# Interface mutations in a minibinder against a Brix domain protein

An arginine on a strand of the target formed the hub of the binding site, meeting both the backbone and the side chains of the binder. The target was a probable Brix domain-containing ribosomal biogenesis protein from Methanothermobacter, and the binder was a helical miniprotein of 66 residues. All structures and outcomes were computed rather than measured, with effects on binding inferred from how the modelled interfaces scored.

Target sequence: MLLTTSRKPSQRTRSFSQRLSRIMGWRYINRGKMSLRDVLIEARGPVAVVSERHGNPARITFLDERGGERGYILFNPSFEMKKPELADKAVRVSSCPPGSEGLCNLMGLEVDESSSRDAWSIRTDEEYAWVMELMDARGTPAGFKLLIRDFRVGE

Starting binder sequence: MTPAEQMLAARDAYLRRLTVRQFGEIIERNPGEVEALEREAAAGDPDMQEVADEVKDIQELMEYLQ

Structure prediction before any mutation:
């Protein structure tokens, strides 16, 4: 997976995208002057694009290598300025709760039930449809969350 | 609602529920509104600039899918 942003991203969107790519083990590129066609050619594989609203990350659009939309995630990020200390090169998910299988599939998450590794925790919430929270290898919140309003697979 | 504001509303719909194809079709069907958006972005309105940049991305993606 290659992760980039919309054009002229805010620093908050750049920071979010760089951290997400580190957590996921995805390749990150600065958008610069690249068109989306340039990004697709550079990736030679699937692409994720982070779009912002008023300088805040708001949507991740997932594209296949031909530019077809695999789906999207609509969210508000919640993350600390301090970077988490992560042991793993590509963080897995502790489980994919019922109804979240598409979300896990879009992100390419592997399930790892081990309690001794960094992991995403996916749960339901009163305000958001889903919360994805990064947990470190000690099971402590690592200060990085996606507060997910909705996601869609396909089209 | 002004023509440029119509494009802001379409982009808000995209961030809330539309696919790339759906937003791309709105853009293609509304060239006058895109021109109005681009004029306001060139005039320095930061909200219009953000939307115009995304509109350009979607236009490029629609062309690539041809």
């Amino acid at each position: 997976m290659l992760l980039t942003t919309s054009r002229k991203p805010s620093q908050r969107t750049r920071s979010f995208s760089q951290r997400l790519s580190r957590i996921m083990g995805w390749r990150y590129i600065n958008r610069g002057k690249m068109s989306l066609r340039d990004v697709l050619i550079e990736a030679r594989g699937p692409v994720a694009v982070v779009s912002e609203r008023h300088g805040n990350p708001a949507r991740i659009t997932f594209l296949d290598e031909r530019g077809g939309e695999r789906g999207y995630i609509l969210f508000n990020p919640s993350f600390e300025m301090k970077k988490p200390e992560l042991a793993d090169k590509a963080v897995r998910v502790s489980s994919c709760p019922p109804g979240s299988e598409g979300l896990c599939n879009l992100m390419g998450l592997e399930v790892d039930e081990s309690s001794s590794r960094d992991a995403w925790s996916i749960r339901t919430d009163e305000e958001y449809a889903w919360v994805m929270e990064l947990m470190d290898a000690r099971g402590t919140p690592a200060g990085f969350k996606l507060l997910i309003r909705d996601f869609r697979v396909g089209e | 609602m002004t023509p440029a504001e119509q494009m802001l509303a379409a982009r808000d719909a995209y961030l809330r529920r539309l696919t790339v194809r759906q937003f791309g079709e709105i853009i293609e069907r509304n060239p006058g509104e895109v021109e109005a958006l681009e004029r306001e972005a060139a005039a320095g309105d930061p909200d219009m600039q953000e939307v115009a940049d995304e509109v350009k991305d979607i236009q490029e993606l629609m062309e690539y899918l041809q």

Each design carried one binder mutation and was compared with its parent sequence, the best design up to that point.

## E60H

Binder E60, in helix 4, formed a salt bridge with target R7, rested against S35 and hydrogen-bonded to the L36 backbone. E60H was predicted to destabilize the complex and was dropped. Histidine only grazed target S35, suggesting that it could replace neither the charge nor the hydrogen bonding of the carboxylate.

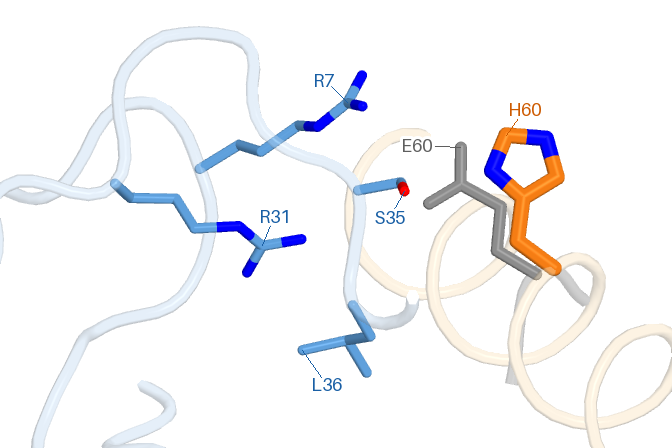
E60H, with the old side chain in gray, the new one in orange, and target R7, R31, S35 and L36 in blue. Each close-up shows one of several predicted models, with close polar atoms joined by dashes; the description keeps to bonds found in a majority of the models.

## Y64L

Binder Y64, in helix 4, lay against target R37, L40 and R66. Y64L strengthened the predicted association and was carried forward. Leucine touched only target R37, while binder E60 lost its salt bridge to target R7 and binder L65 left target G67. A compact aliphatic group may have fitted more easily, but the contacts did not explain the gain.

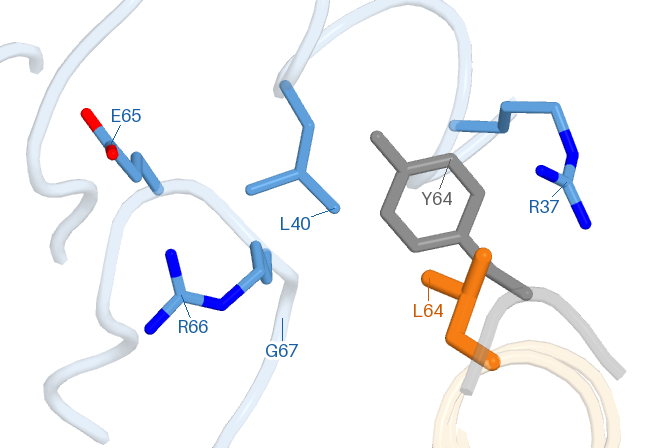
Y64L with target R37, L40, R66 and G67.

## V51A

Binder V51, also in helix 4, had no persistent contact with the target. With V51A, the binder was expected to grip more tightly, and this design became the parent sequence. Alanine made no lasting contact either, so any benefit was probably indirect, perhaps arising from its greater helix propensity.

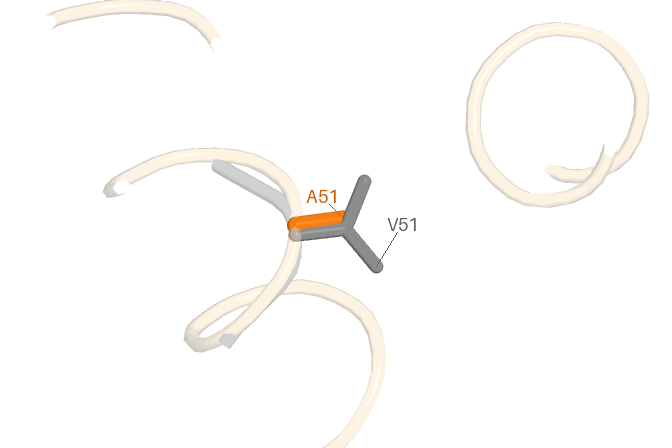
V51A, with no target residue near enough to be drawn.

## L64K

The leucine now at binder position 64 leaned on target R37. L64K was computed to destabilize the complex greatly, so leucine stayed. Lysine found no steady partner, and binder E60 lost contacts with target S35, L36 and R37. A positive charge was probably unwelcome beside an arginine that both uncharged residues had contacted.

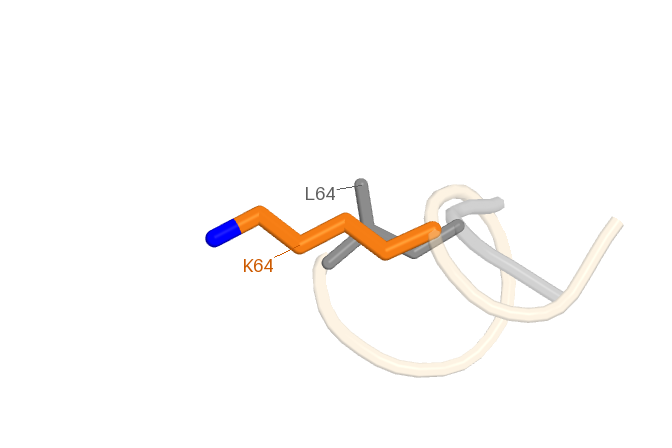
L64K, with the old binder laid onto the new pose and no target residue near enough to be drawn.

## R21M

Binder R21, in helix 2, formed a salt bridge with target E155. R21M made little difference to the predicted association and was not kept. Methionine did not engage the target, which implied that the ion pair had contributed little.

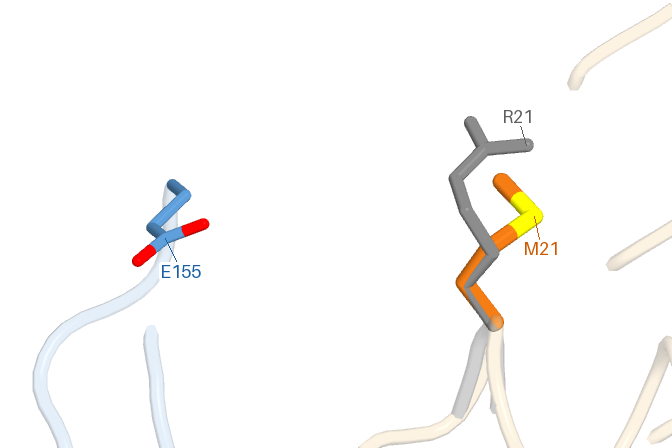
R21M with target E155.

## V20Y

Binder V20, in helix 2, sat against target E69 and hydrogen-bonded to it through the binder backbone. V20Y loosened the modelled grip and was discarded. Tyrosine kept those contacts, reached target L63 and G67, and bonded to the G67 backbone. Binder E50, D53 and K56 also gained contacts, but E60 lost its hold on target S35, L36 and R37. The bulky ring may have shifted the binder at a net cost.

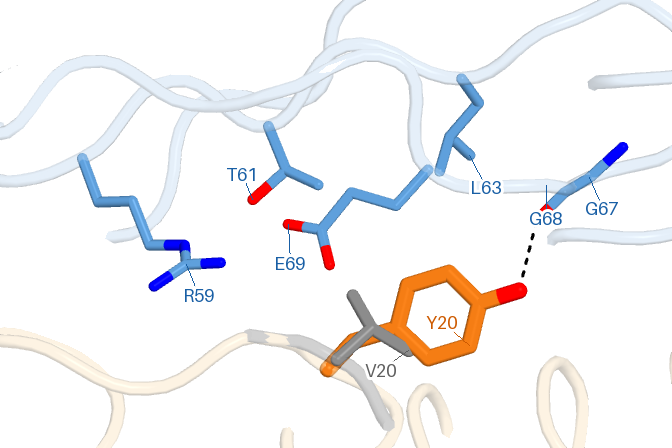
V20Y with target L63, G67, G68 and E69.

## R11I

Binder R11, in helix 1, donated a hydrogen bond to the backbone of target E52. The predicted outcome of R11I was a less stable complex, and arginine was retained. Isoleucine, shorter and without a side-chain donor, made no sustained contact. New contacts from binder E50 and K56 to target G55 and R7, respectively, apparently did not compensate.

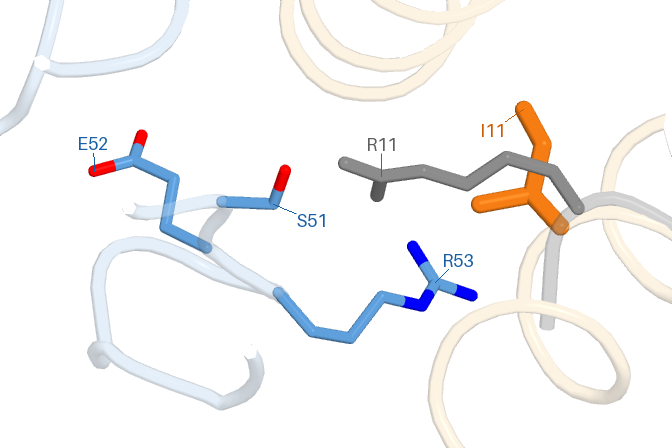
R11I with target S51, E52 and R53.

## Y14R

Binder Y14, in helix 1, lay along target R59, the hub arginine, and hydrogen-bonded to both R59 and T61. Relative to the parent sequence, Y14R sharply weakened the computed association and was rejected. Arginine kept the packing and the backbone hydrogen bond to target R59 but lost the tyrosine's side-chain bonds, and binder E54 lost its bond to target S51. These losses and repulsion from R59 probably outweighed a new salt bridge between binder R17 and target D150.

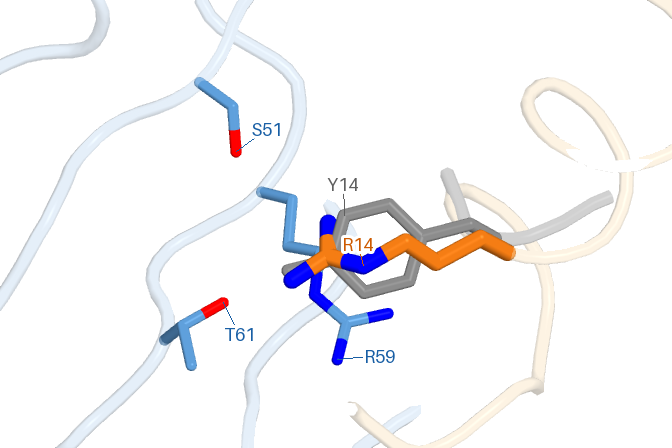
Y14R with target S51, R59 and T61.

## R17E

Binder R17, in the loop after helix 1, hydrogen-bonded through its backbone to target Y72. With R17E, the binder was predicted to grip about as tightly as before, and the parent sequence stood. The bond survived the charge reversal, as would be expected of a main-chain contact.

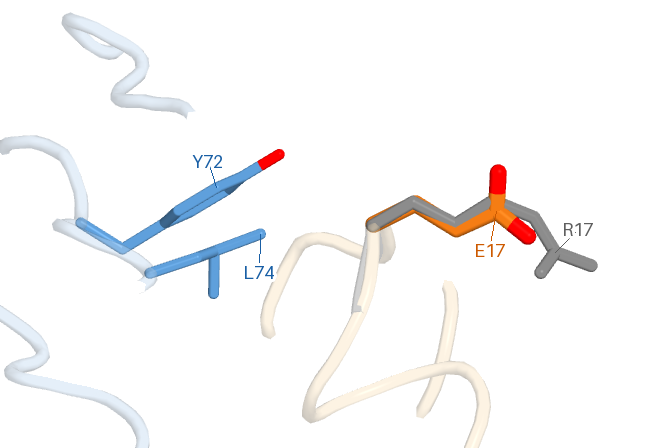
R17E with target Y72 and L74.

## T19Q

Binder T19, in the same loop, rested against target R152. T19Q was predicted to destabilize the complex severely and was dropped. The variant could not be placed reliably on the target, so its contacts were unknown. The loop may have needed a small or β-branched residue here.

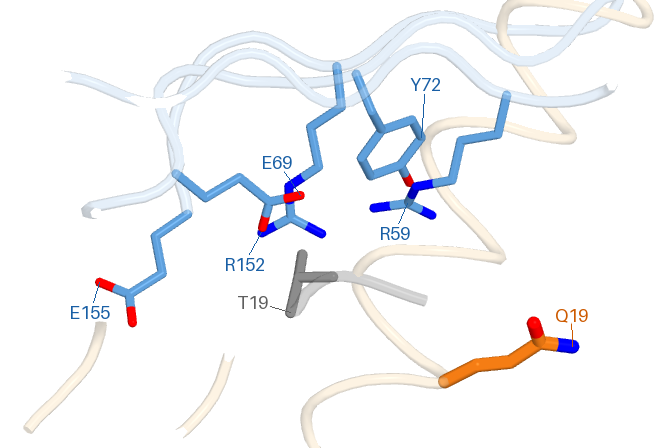
T19Q laid onto the earlier design's pose, with target R59, E69, Y72, R152 and E155.

## L15G

Binder L15, in helix 1, nestled against target R53 and R59. L15G greatly weakened the modelled association, and leucine was kept. Glycine only brushed target L74 and R149, and binder L61 lost contact with target G67. The mutation probably removed nonpolar cover from the arginines' aliphatic stems and may also have loosened the helix.

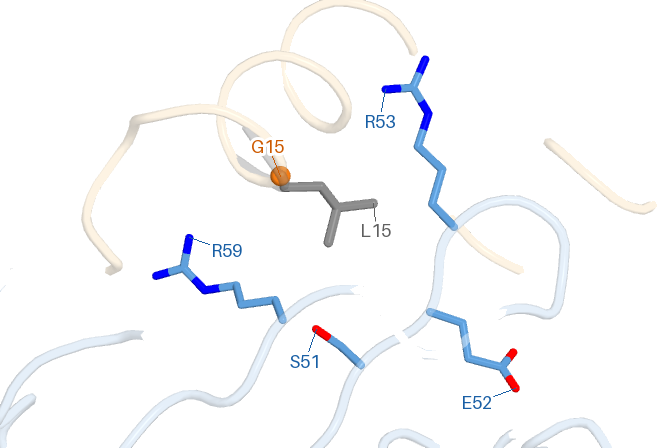
L15G with target S51, E52, R53 and R59.

## E50H

Binder E50, in helix 4, touched target R53 and the like-charged E52, and hydrogen-bonded to the H54 backbone. E50H left the expected grip about the same and was not adopted. Histidine bonded instead to the backbone of target K8. Binder E63 gained a salt bridge with target R37 while binder D57 lost one with target R7, so the changes may have cancelled out.

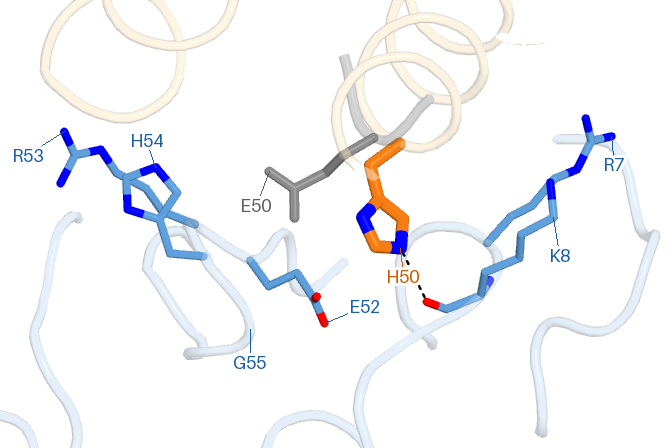
E50H with target R7, K8, E52, R53 and H54.

## R21E

R21E reversed the charge of the binder arginine that paired with target E155. The predicted stability of the complex was essentially unchanged, and the parent sequence was retained. Like methionine, glutamate made no lasting contact, again suggesting that this salt bridge was dispensable.

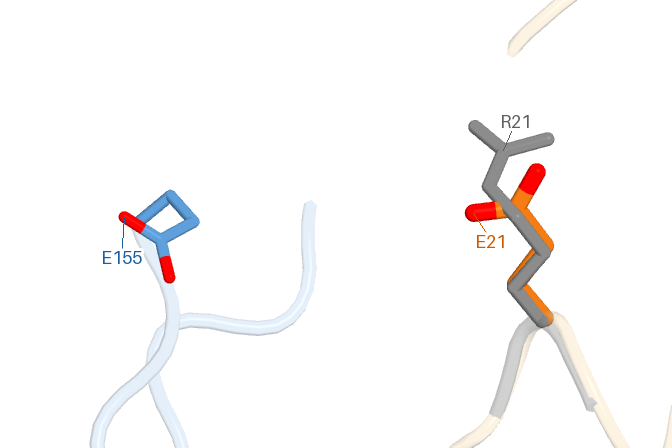
R21E with target E155.

## D57Q

Binder D57, in helix 4, formed salt bridges with target R7 and R31 and touched L36. D57Q weakened the predicted association by a wide margin and was rejected. Glutamine still touched target L36 and hydrogen-bonded to R31, but binder D53 lost its salt bridge with target K8. Binder E60 gave up contacts with target S35 and L36 to pair with both arginines, which suggested that they needed a nearby negative charge.

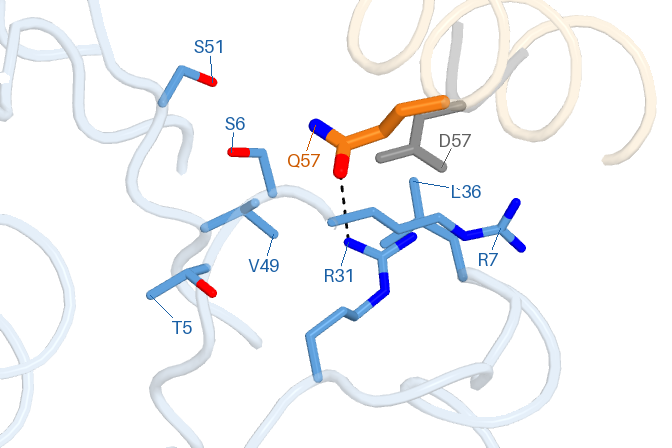
D57Q with target R7, R31 and L36.

## V20N

V20N put a small polar residue in place of the binder valine that lay against target E69. The modelled grip was about as tight as that of the parent sequence, and valine stayed. Asparagine preserved the packing and the backbone hydrogen bond, while binder L65 gained contacts with target G67 and G68. Taken with V20Y, this suggested that size mattered more here than polarity.

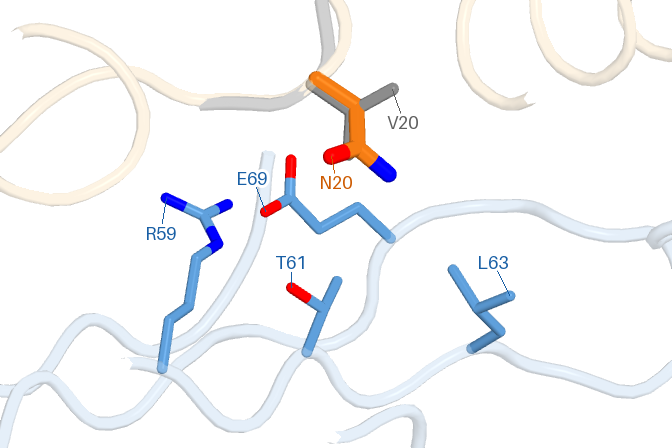
V20N with target R59, T61, L63 and E69.

## T19W

T19W introduced an indole ring where the binder threonine met target R152. The complex was computed to be far less stable, and the mutation was discarded. As with glutamine, no dependable binding arrangement emerged to explain the result. Both replacements were larger than threonine, consistent with a constraint on space or loop shape.

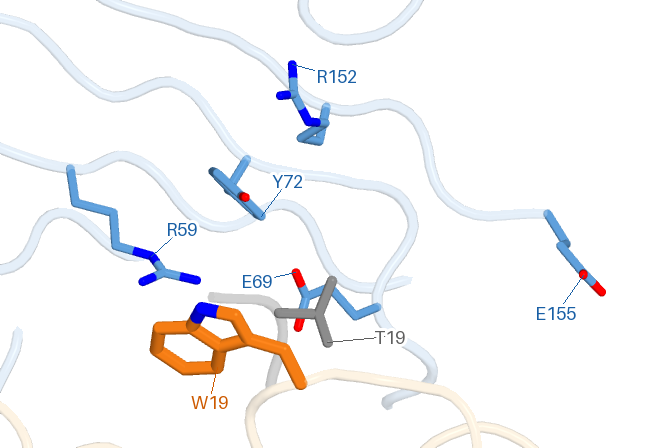
T19W with target R59, E69, Y72, R152 and E155.

## R17G

R17G removed the side chain from the binder loop residue whose backbone bonded to target Y72. It strengthened the predicted association and was carried forward. Glycine made the same bond, so the contacts did not account for the gain. Since glutamate had made little difference, glycine's backbone freedom was a likelier cause than the loss of positive charge.

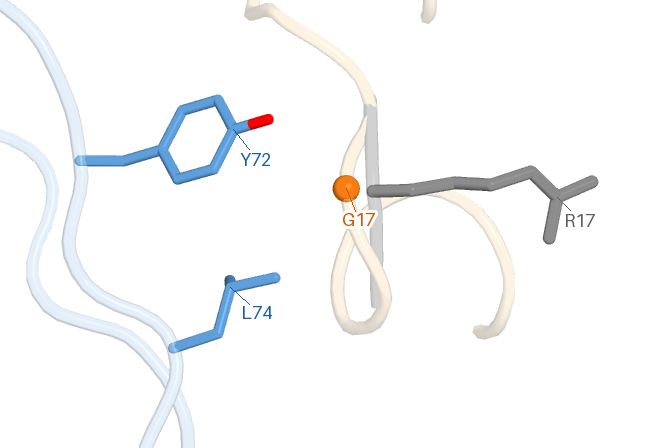
R17G with target Y72 and L74.

## D57E

D57E lengthened the binder carboxylate side chain that bridged target R7 and R31 and touched L36. The binder was then expected to grip far more loosely than the parent sequence, and aspartate was retained. Glutamate held on to target R31 and L36 but lost R7, which paired with binder E60 and lost contact with binder D53. Together with D57Q, this implied that the site required both the charge and the short reach of aspartate.

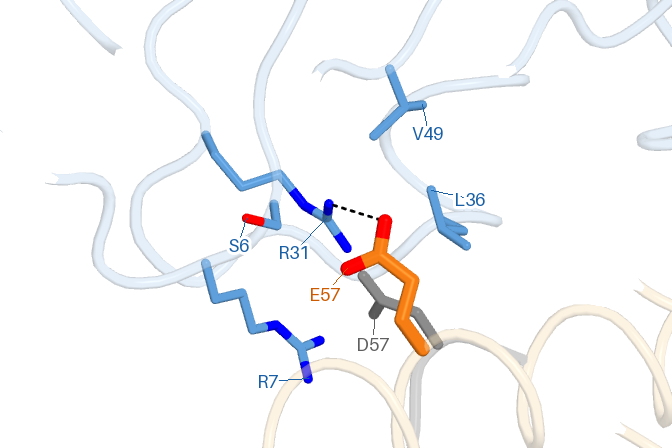
D57E with target S6, R7, R31, L36 and V49.

## Y64L+V51A+R17G

The best design overall was Y64L+V51A+R17G. Its interface was modelled with confidence, and its predicted binding was far better than that of the starting design.

Final binder sequence: MTPAEQMLAARDAYLRGLTVRQFGEIIERNPGEVEALEREAAAGDPDMQEAADEVKDIQELMELLQ

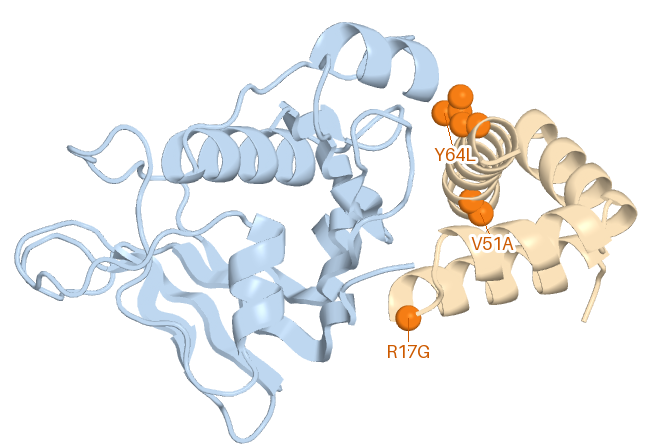
The whole final complex, with the target in pale blue, the binder in pale orange and the Y64L+V51A+R17G positions as orange spheres.

## What the predictions favored

Against this arginine-rich site, the predictions favored a binder whose helix 4 supplied precisely placed carboxylates: aspartate at position 57 for target R7 and R31, and glutamate at 60 for target S35, L36 and R37. In binder helix 1, they favored tyrosine at 14 for target R59 and T61, leucine at 15 against target R53 and R59, and a long hydrogen-bond donor such as arginine at 11 for the target E52 backbone.

The binder loop, which bonded to the target through its backbone, did best with glycine at 17 and threonine at 19, followed by a small residue at 20. Leucine was preferred at binder position 64, beside target R37, and alanine at 51, which had no steady target contact. Binder positions 21 and 50 tolerated the replacements tried.

The changes to avoid, according to the predictions, were positive charge at binder positions 14 and 64, larger side chains at 19, an aromatic ring at 20, loss of the side chain at 15, and neutralizing or lengthening the aspartate at 57.